Nanobody design against an equine V-set domain protein

The target is an immunoglobulin V-set domain-containing protein from Equus.

Target sequence: MQSLSAPAHRGYVPWKGLLLISRSLPSGPNAAEGQNVILVVQNLPRNLLGYNWFKGDRPSPKTEIAHYDIDRKTLIPGLAFTGRETICPYGSLLLANVTMEYAGNYTVFVIKRRLQYEVAIAQLHVHKPVPKPSTGIVKRRKHSRYIT

Starting nanobody, numbered sequentially along the chain: EVQLVESGGGLVEAGGSLRLSCVASGLTFSTHVLAWFRQVPGQEREFVSHIRLSDGSTYYADSVKGRFTISRDNAKNAMYLQMNELKPDDTAVYYCAAAKRDSLLPQVPELYEFWGQGTQVTVSS

Computed backbone of the complex, before any changes:
């Protein structure tokens, strides 16, 4: 895998709070249920304390997926943790075998020292898999409405 | 259930001092952080200070560091904010808040489950 190296310039102005989250993995035209998705964190500032991921566009105790404490090297699941989520090195979020319920906004806080942080939001789109073209025998689908 | 009641607000001259109190009831082993926030009408709540109950560690916003001191009295189940060298910019409603979980984001108000009703602090020039 391509490694991300630190910028060649040292000890200089940190990135100005710009956190770019690449949508590359789920943005393909065939992003479908059952796929793994990575929400990529880019332009990380230096001297981080951790990462905190939330489902939705607002932080809340109910929507916290997990946070990772860099110094303690510990992931702490939140109330929205399902077991399908991994906070990768450098803060990206891997979602395994997503369902339609995983669609929507995700918020990351990149946590800096001295009570500072940077925030980014990414939208994940999830689609049903494209069904194989039928041979015309599936007109029986409507007959299943007999049960009441 | 955690309940928080603030007191000690009032009118004070610039350069003066004021001590806020927050009496907490219903604290449980799951309550990990007590904090002070402040709000000026029309603005978002601003973090002031917090204290972690497990180890007593404290943090301060840069705007108040060196002037404000957070403390607690376990026997009275109370938290205090000593405010010295007050400035007109410190005028706000001050809120006591509590969170059940330790967090790397003590400055984010949305992560606090319990809030007091607030006490007004007005600093005249």
């Amino acid at each position: 895998m391509q490694s991300l190296s630190a910028p060649a310039h040292r000890g200089y102005v940190p990135w100005k709070g710009l956190l770019l989250i690449s949508r590359s993995l789920p943005s393909g035209p065939n992003a479908a249920e059952g796929q793994n998705v990575i929400l990529v964190v880019q332009n990380l500032p230096r001297n981080l304390l951790g990462y905190n991921w939330f489902k939705g566009d607002r932080p809340s105790p109910k929507t916290e997926i997990a946070h990772y404490d860099i110094d303690r090297k510990t992931l702490i699941p939140g109330l929205a943790f399902t077991g399908r989520e991994t906070i990768c090195p450098y803060g990206s979020l891997l979602l395994a075998n997503v369902t339609m319920e995983y669609a929507g906004n995700y918020t990351v806080f990149v946590i800096k020292r001295r009570l500072q942080y940077e925030v980014a939001i990414a939208q994940l789109h999830v689609h049903k898999p494209v069904p194989k073209p039928s041979t015309g025998i599936v007109k029986r689908r409507k007959h299943s409405r007999y049960i009441t | 259930e955690v309940q928080l009641v603030e007191s000690g607000g009032g009118l004070v001259e610039a350069g003066g001092s004021l001590r806020l109190s927050c009496v907490a009831s219903g604290l449980t082993f799951s309550t990990h952080v007590l904090a002070w926030f402040r709000q000026v009408p029309g603005q978002e709540r601003e973090f002031v200070s917090h204290i972690r109950l497990s180890d007593g560690s404290t943090y301060y916003a840069d705007s108040v560091k060196g002037r404000f001191t957070i403390s607690r009295d376990n026997a009275k189940n109370a938290m205090y904010l000593q405010m010295n060298e007050l400035k007109p910019d410190d005028t706000a409603v001050y809120y006591c808040a509590a969170a059940k979980r330790d967090s790397l984001l003590p400055q984010v108000p949305e992560l606090y489950e319990f809030w007091g009703q607030g006490t007004q602090v007005t600093v005249s020039s």

Every structure and binding effect described here is predicted by computation rather than measured.

What does Y59R+L104E+L105I+E113L do to the starting nanobody, our first parent? In CDR2, Y59 rests on target L115. In CDR3, L104 lies against target H67, D69 and I111, L105 against N52, F54, F109, I111 and Y117, and E113 against P61. Predicted affinity decreases sharply. No reliable binding mode emerges, perhaps because E104 brings negative charge toward target D69, though any of the four mutations could contribute.

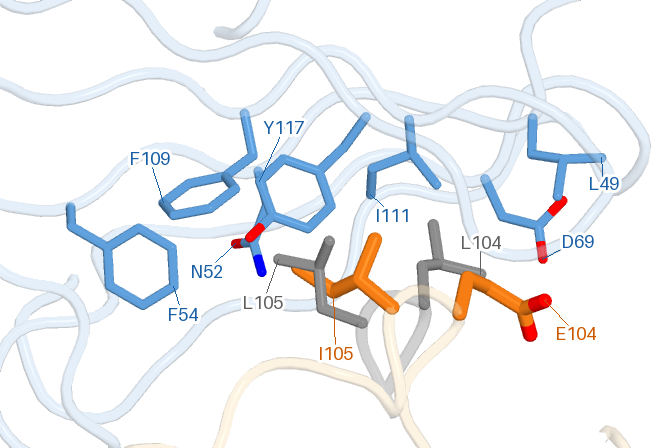
L104E and L105I overlaid on the parent's pose near target D69, F109 and I111, with old side chains gray, new ones orange and target residues blue. The close-ups each come from a single predicted structure, whose polar contacts are dashed; only those that persist from model to model count as bonds in the text.

How does R101N+P106I fare? In CDR3, R101 forms a salt bridge with target E64 and a hydrogen bond to the P77 backbone, while P106 grazes target L115. Predicted affinity decreases. I106 gains contact with L115, but N101 finds no lasting partner, and the nanobody shifts, with F47 and Q107 no longer resting on L115. Asparagine probably lacks the reach to replace arginine.

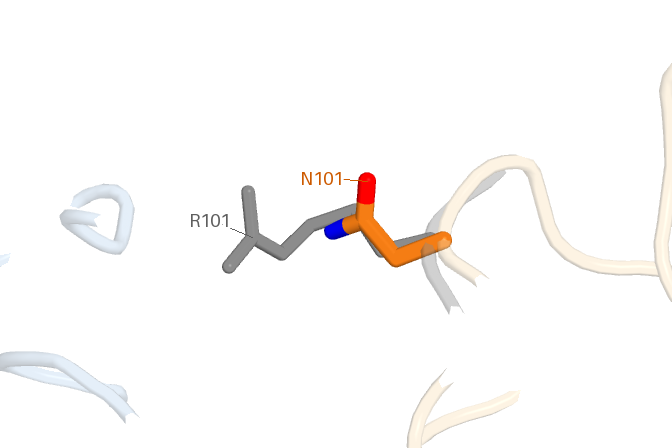
R101N with the parent overlaid on the variant's pose, and no target residue near enough to draw.

What about R101S+L104N+V108T? These replace the arginine reaching target E64 and P77, the leucine on H67, D69 and I111, and a CDR3 valine on Y117. The result is a large decrease in predicted affinity. N104 hydrogen-bonds to target N52 and the Y68 backbone, but S101 and T108 only skim the surface. The new bonds apparently cannot repay the lost nonpolar contact and arginine interactions.

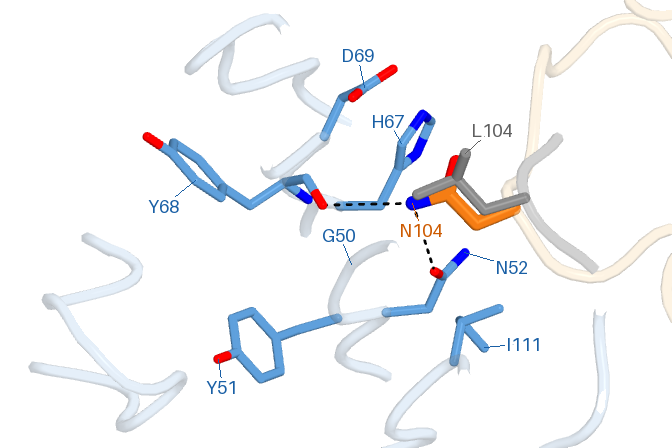
L104N beside target N52, H67, Y68 and I111.

What follows from Y59N+L104F+L105T+V108L? Y59 touches target L115, both leucines meet I111, and L105 and V108 share Y117. Predicted affinity decreases steeply. F104 keeps the leucine's partners and L108 adds target F109, but N59 hardly reaches L115. T105 hydrogen-bonds to target N52 while losing F54, F109 and Y117, so leaving these aromatic rings uncovered is a plausible cost.

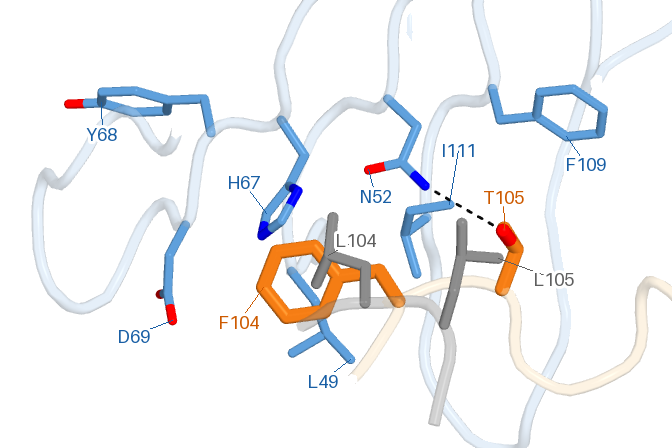
L104F and L105T among target N52, H67, F109 and I111.

How does K100L+E110D compare? Within CDR3, K100 has no regular target partner and E110 leans on target P59. Predicted affinity increases, and this variant becomes the parent. L100 stays out of contact, while D110 keeps P59 and adds a salt bridge to target R58. That pairing may help, although an indirect effect of L100 is also possible.

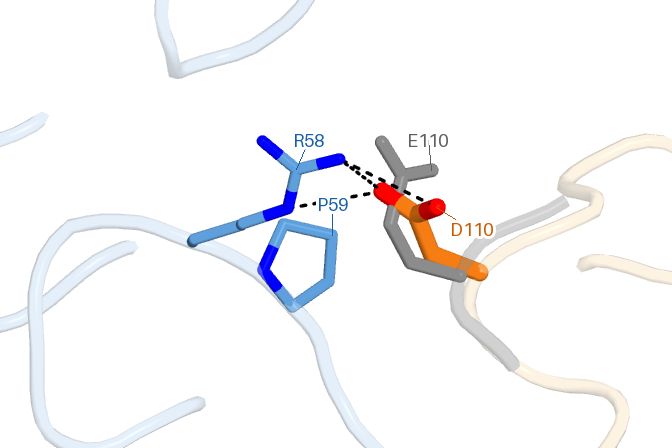
E110D next to target R58 and P59.

What happens with R101V+D102Y+D110W? In the new parent, R101 bonds to the backbone of target P77, its neighbor D102 brushes H67, and D110 meets R58 and P59. A severe decrease in predicted affinity follows. The complex cannot be modelled with confidence. Valine has no side-chain hydrogen-bond donor and tryptophan has no charge, so two polar attachments probably go at once.

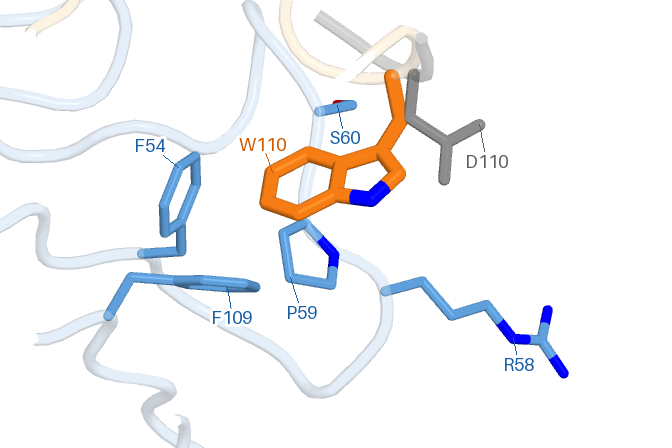
D110W near target F54, R58, P59 and F109.

Where does Y59F+L104Q+D110H lead? The old residues contact target L115, the H67, D69 and I111 patch, and R58 and P59, respectively. Predicted affinity decreases greatly, leaving no dependable pose. Phenylalanine retains the ring at 59, so the likelier causes are a polar amide replacing L104 and the loss of the acid at 110.

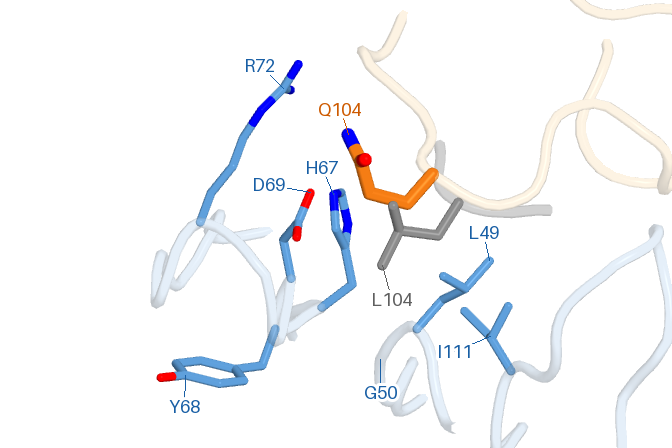
L104Q overlaid on the parent's pose near target H67, D69 and I111.

What is the effect of L105E+V108L? L105 nestles among target N52, F109, I111 and Y117, and V108 also touches Y117. Predicted affinity decreases drastically. The nanobody's placement becomes uncertain, most likely because burying a carboxylate among largely nonpolar side chains strips it of water with little compensation.

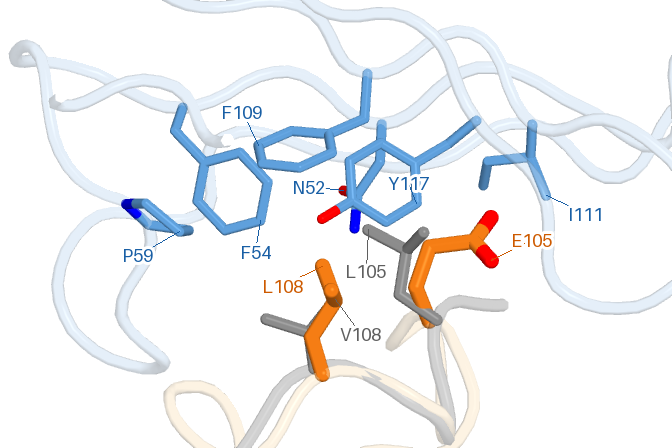
L105E and V108L overlaid on the parent's pose near target F109, I111 and Y117.

And D102T+D110F? D102 has only glancing contact with target H67, whereas D110 pairs with R58 and touches P59. Here predicted affinity decreases by a wide margin, with no trustworthy complex. As with tryptophan and histidine, a ring may be a poor substitute for the acid at 110, though none of these mutations is tested alone.

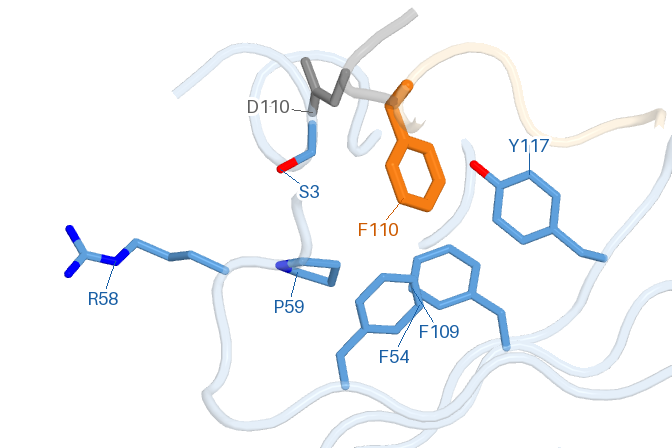
D110F near target F54, R58, P59 and F109.

What comes of F29S+A99M+D102S? F29 in CDR1 and A99 in CDR3 make no consistent target contact, and D102 grazes target H67. Predicted affinity increases, so all three mutations enter the parent. S29 and M99 remain off the interface, and S102 lightly touches target H67 and I76. These contacts do not explain the gain, which might arise from loop shape.

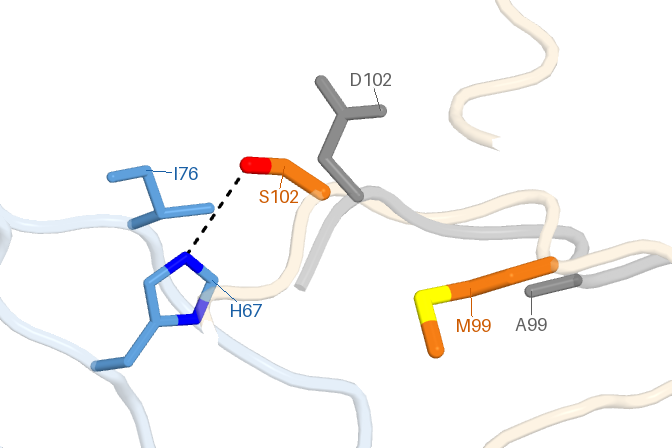
D102S and A99M, with target H67 and I76.

How does H32Y+Y59S+D110E perform? H32 in CDR1 has no stable partner, Y59 lies on target L115, and D110 engages R58 and P59. Predicted affinity is essentially unchanged, and the parent stays. Y32 adds no contact, S59 still reaches L115, and E110 keeps P59 without the salt bridge. Neither that bridge nor the ring at 59 seems essential.

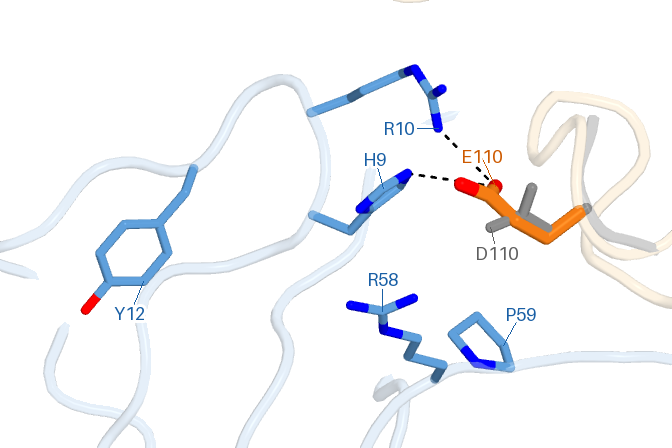
D110E beside target R58 and P59.

What does L104D+V108I bring? L104 now covers target G50, H67, D69 and I111, and V108 meets Y117. The decrease in predicted affinity is large. I108 keeps Y117, but D104 retains only its packing on I111 and sits close to the like charge of target D69. Repulsion and lost nonpolar contact are the probable causes.

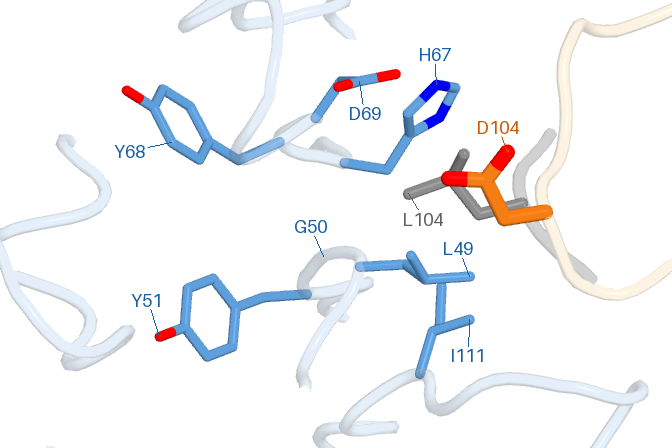
L104D among target G50, H67, D69 and I111.

What about L104E+L111D? L104 occupies that same patch beside target D69, and L111 in CDR3 covers target F54, P59 and S60. Predicted affinity again decreases sharply, and no convincing pose is found. Each mutation swaps a nonpolar contact for a charge that prefers water, so either could be responsible.

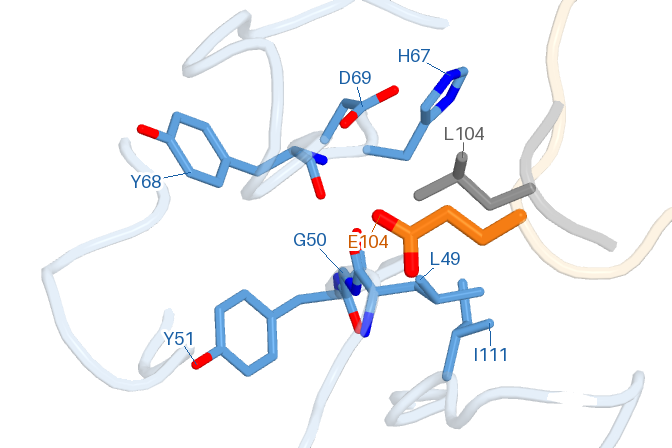
L104E overlaid on the parent's pose near target H67, D69 and I111.

How does S54R+V108L+D110E turn out? S54 in CDR2 has no settled contact, V108 touches target Y117, and D110 meets R58 and P59. Predicted affinity holds about level, so the parent is retained. R54 finds no partner, L108 extends to target F109, and E110 loses the salt bridge. These effects may be small or may cancel.

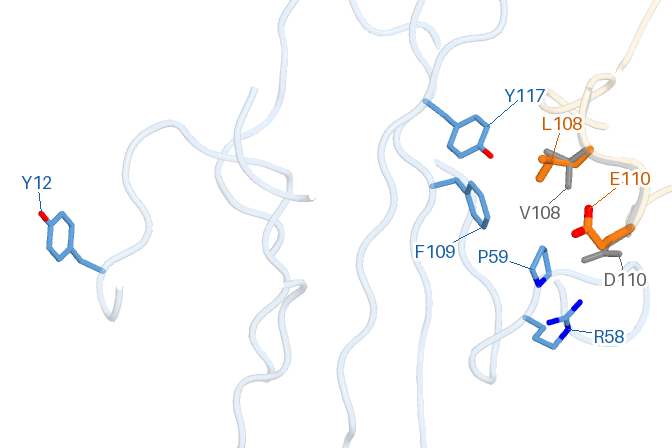
D110E and V108L with target R58, P59, F109 and Y117.

What happens with T28V+Y59S+V108L+D110E? T28 in CDR1 makes no persistent contact, while the others touch target L115, Y117, and R58 and P59, respectively. Predicted affinity increases, making this the new parent. V28 stays unengaged, S59 keeps L115, E110 keeps only P59, and L108 spans target P59, F109 and Y117. Binder D55 gains a salt bridge to target R72 as binder D62 loses one to R114. The last three mutations have each appeared in neutral variants, so the gain may reflect their combination or an indirect effect of V28.

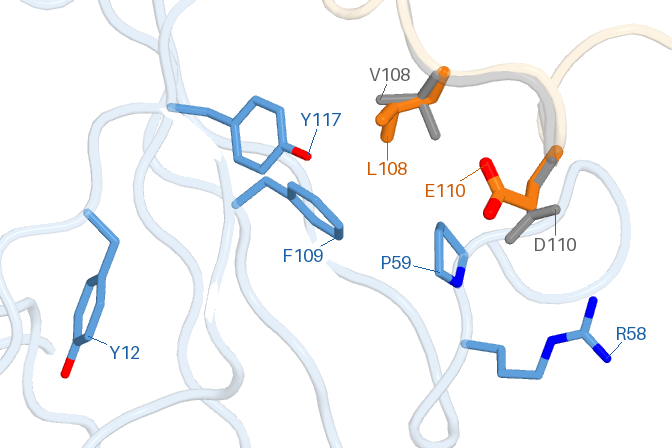
D110E and V108L beside target R58, P59, F109 and Y117.

What does S102T+L108V change? S102 skims target H67, and L108 contacts P59, F109 and Y117. Predicted affinity barely moves, and the parent stands. T102 brushes target H67 and I76, while V108 retreats to Y117 alone. The leucine's extra reach therefore seems dispensable, unless T102 makes up for it.

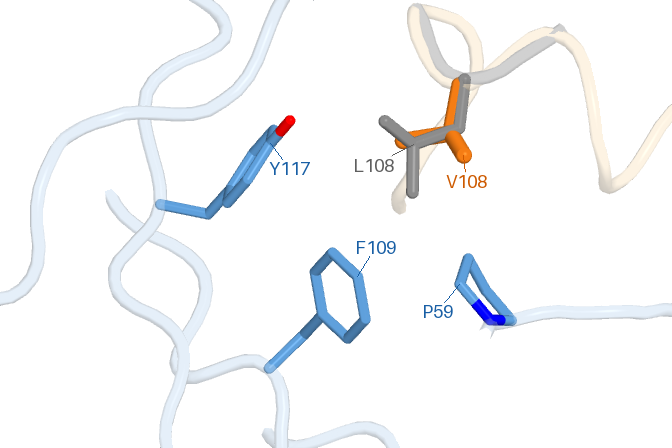
L108V near target P59, F109 and Y117.

How does L104G+L105F fare? L104 covers target G50, H67, D69 and I111, and L105 covers N52, F109, I111 and Y117. Predicted affinity decreases substantially. The pose shifts, G104 scarcely touches H67, and F105 moves onto target L49, G50, H67 and I111. Binder S103 gains a hydrogen bond to H67, but Q107 loses its bond to the target L115 backbone. The ring appears to take over the space vacated at 104, abandoning F109 and Y117.

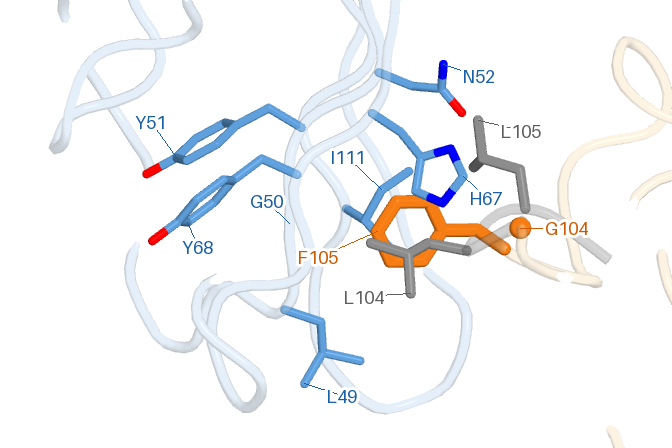
L105F and L104G among target L49, G50, H67 and I111.

The best design overall carries T28V+F29S+Y59S+A99M+K100L+D102S+V108L, with position 110 back to its original glutamate. Its interface is modelled confidently, and its predicted affinity is far above that of the start.

Final sequence: EVQLVESGGGLVEAGGSLRLSCVASGLVSSTHVLAWFRQVPGQEREFVSHIRLSDGSTSYADSVKGRFTISRDNAKNAMYLQMNELKPDDTAVYYCAAMLRSSLLPQLPELYEFWGQGTQVTVSS

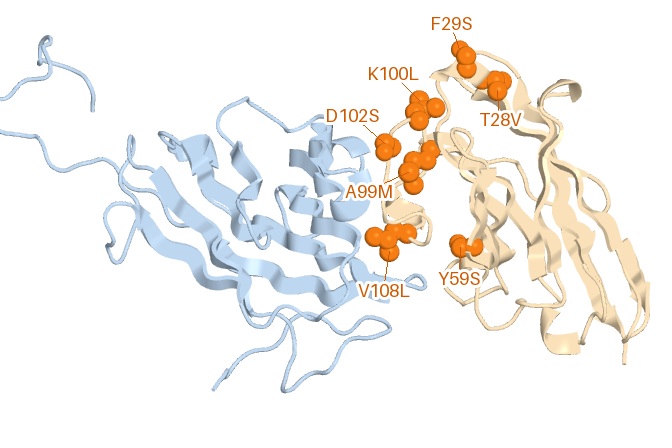
The final complex, with the target pale blue, the nanobody pale orange and side chains that differ from the start as orange spheres.

What does this target want from a binder? The predictions favor a CDR3 that lays aliphatic side chains across its strands: L104 on target G50, H67, D69 and I111, and L105 on N52, F109, I111 and Y117. Leucine or valine at 108 also covers Y117, and L111 covers target F54, P59 and S60. Around this core, they favor keeping the long hydrogen-bond donor R101 for the target P77 backbone, and either acid at 110 beside P59. Serine or threonine suits 102, and tyrosine or serine suits 59. The best model also retains F47 and Q107 on target L115 and E113 on P61, and pairs D55 with target R72.

The predictions disfavor acids at 104, 105 and 111, shorter side chains at 101, and rings at 110. Every variant that replaces L104 or L105 has far lower predicted affinity, even with new hydrogen bonds or other nonpolar residues. Since mutations always come in groups, these preferences are inferences, but they point to preserving both leucines and varying the positions around them.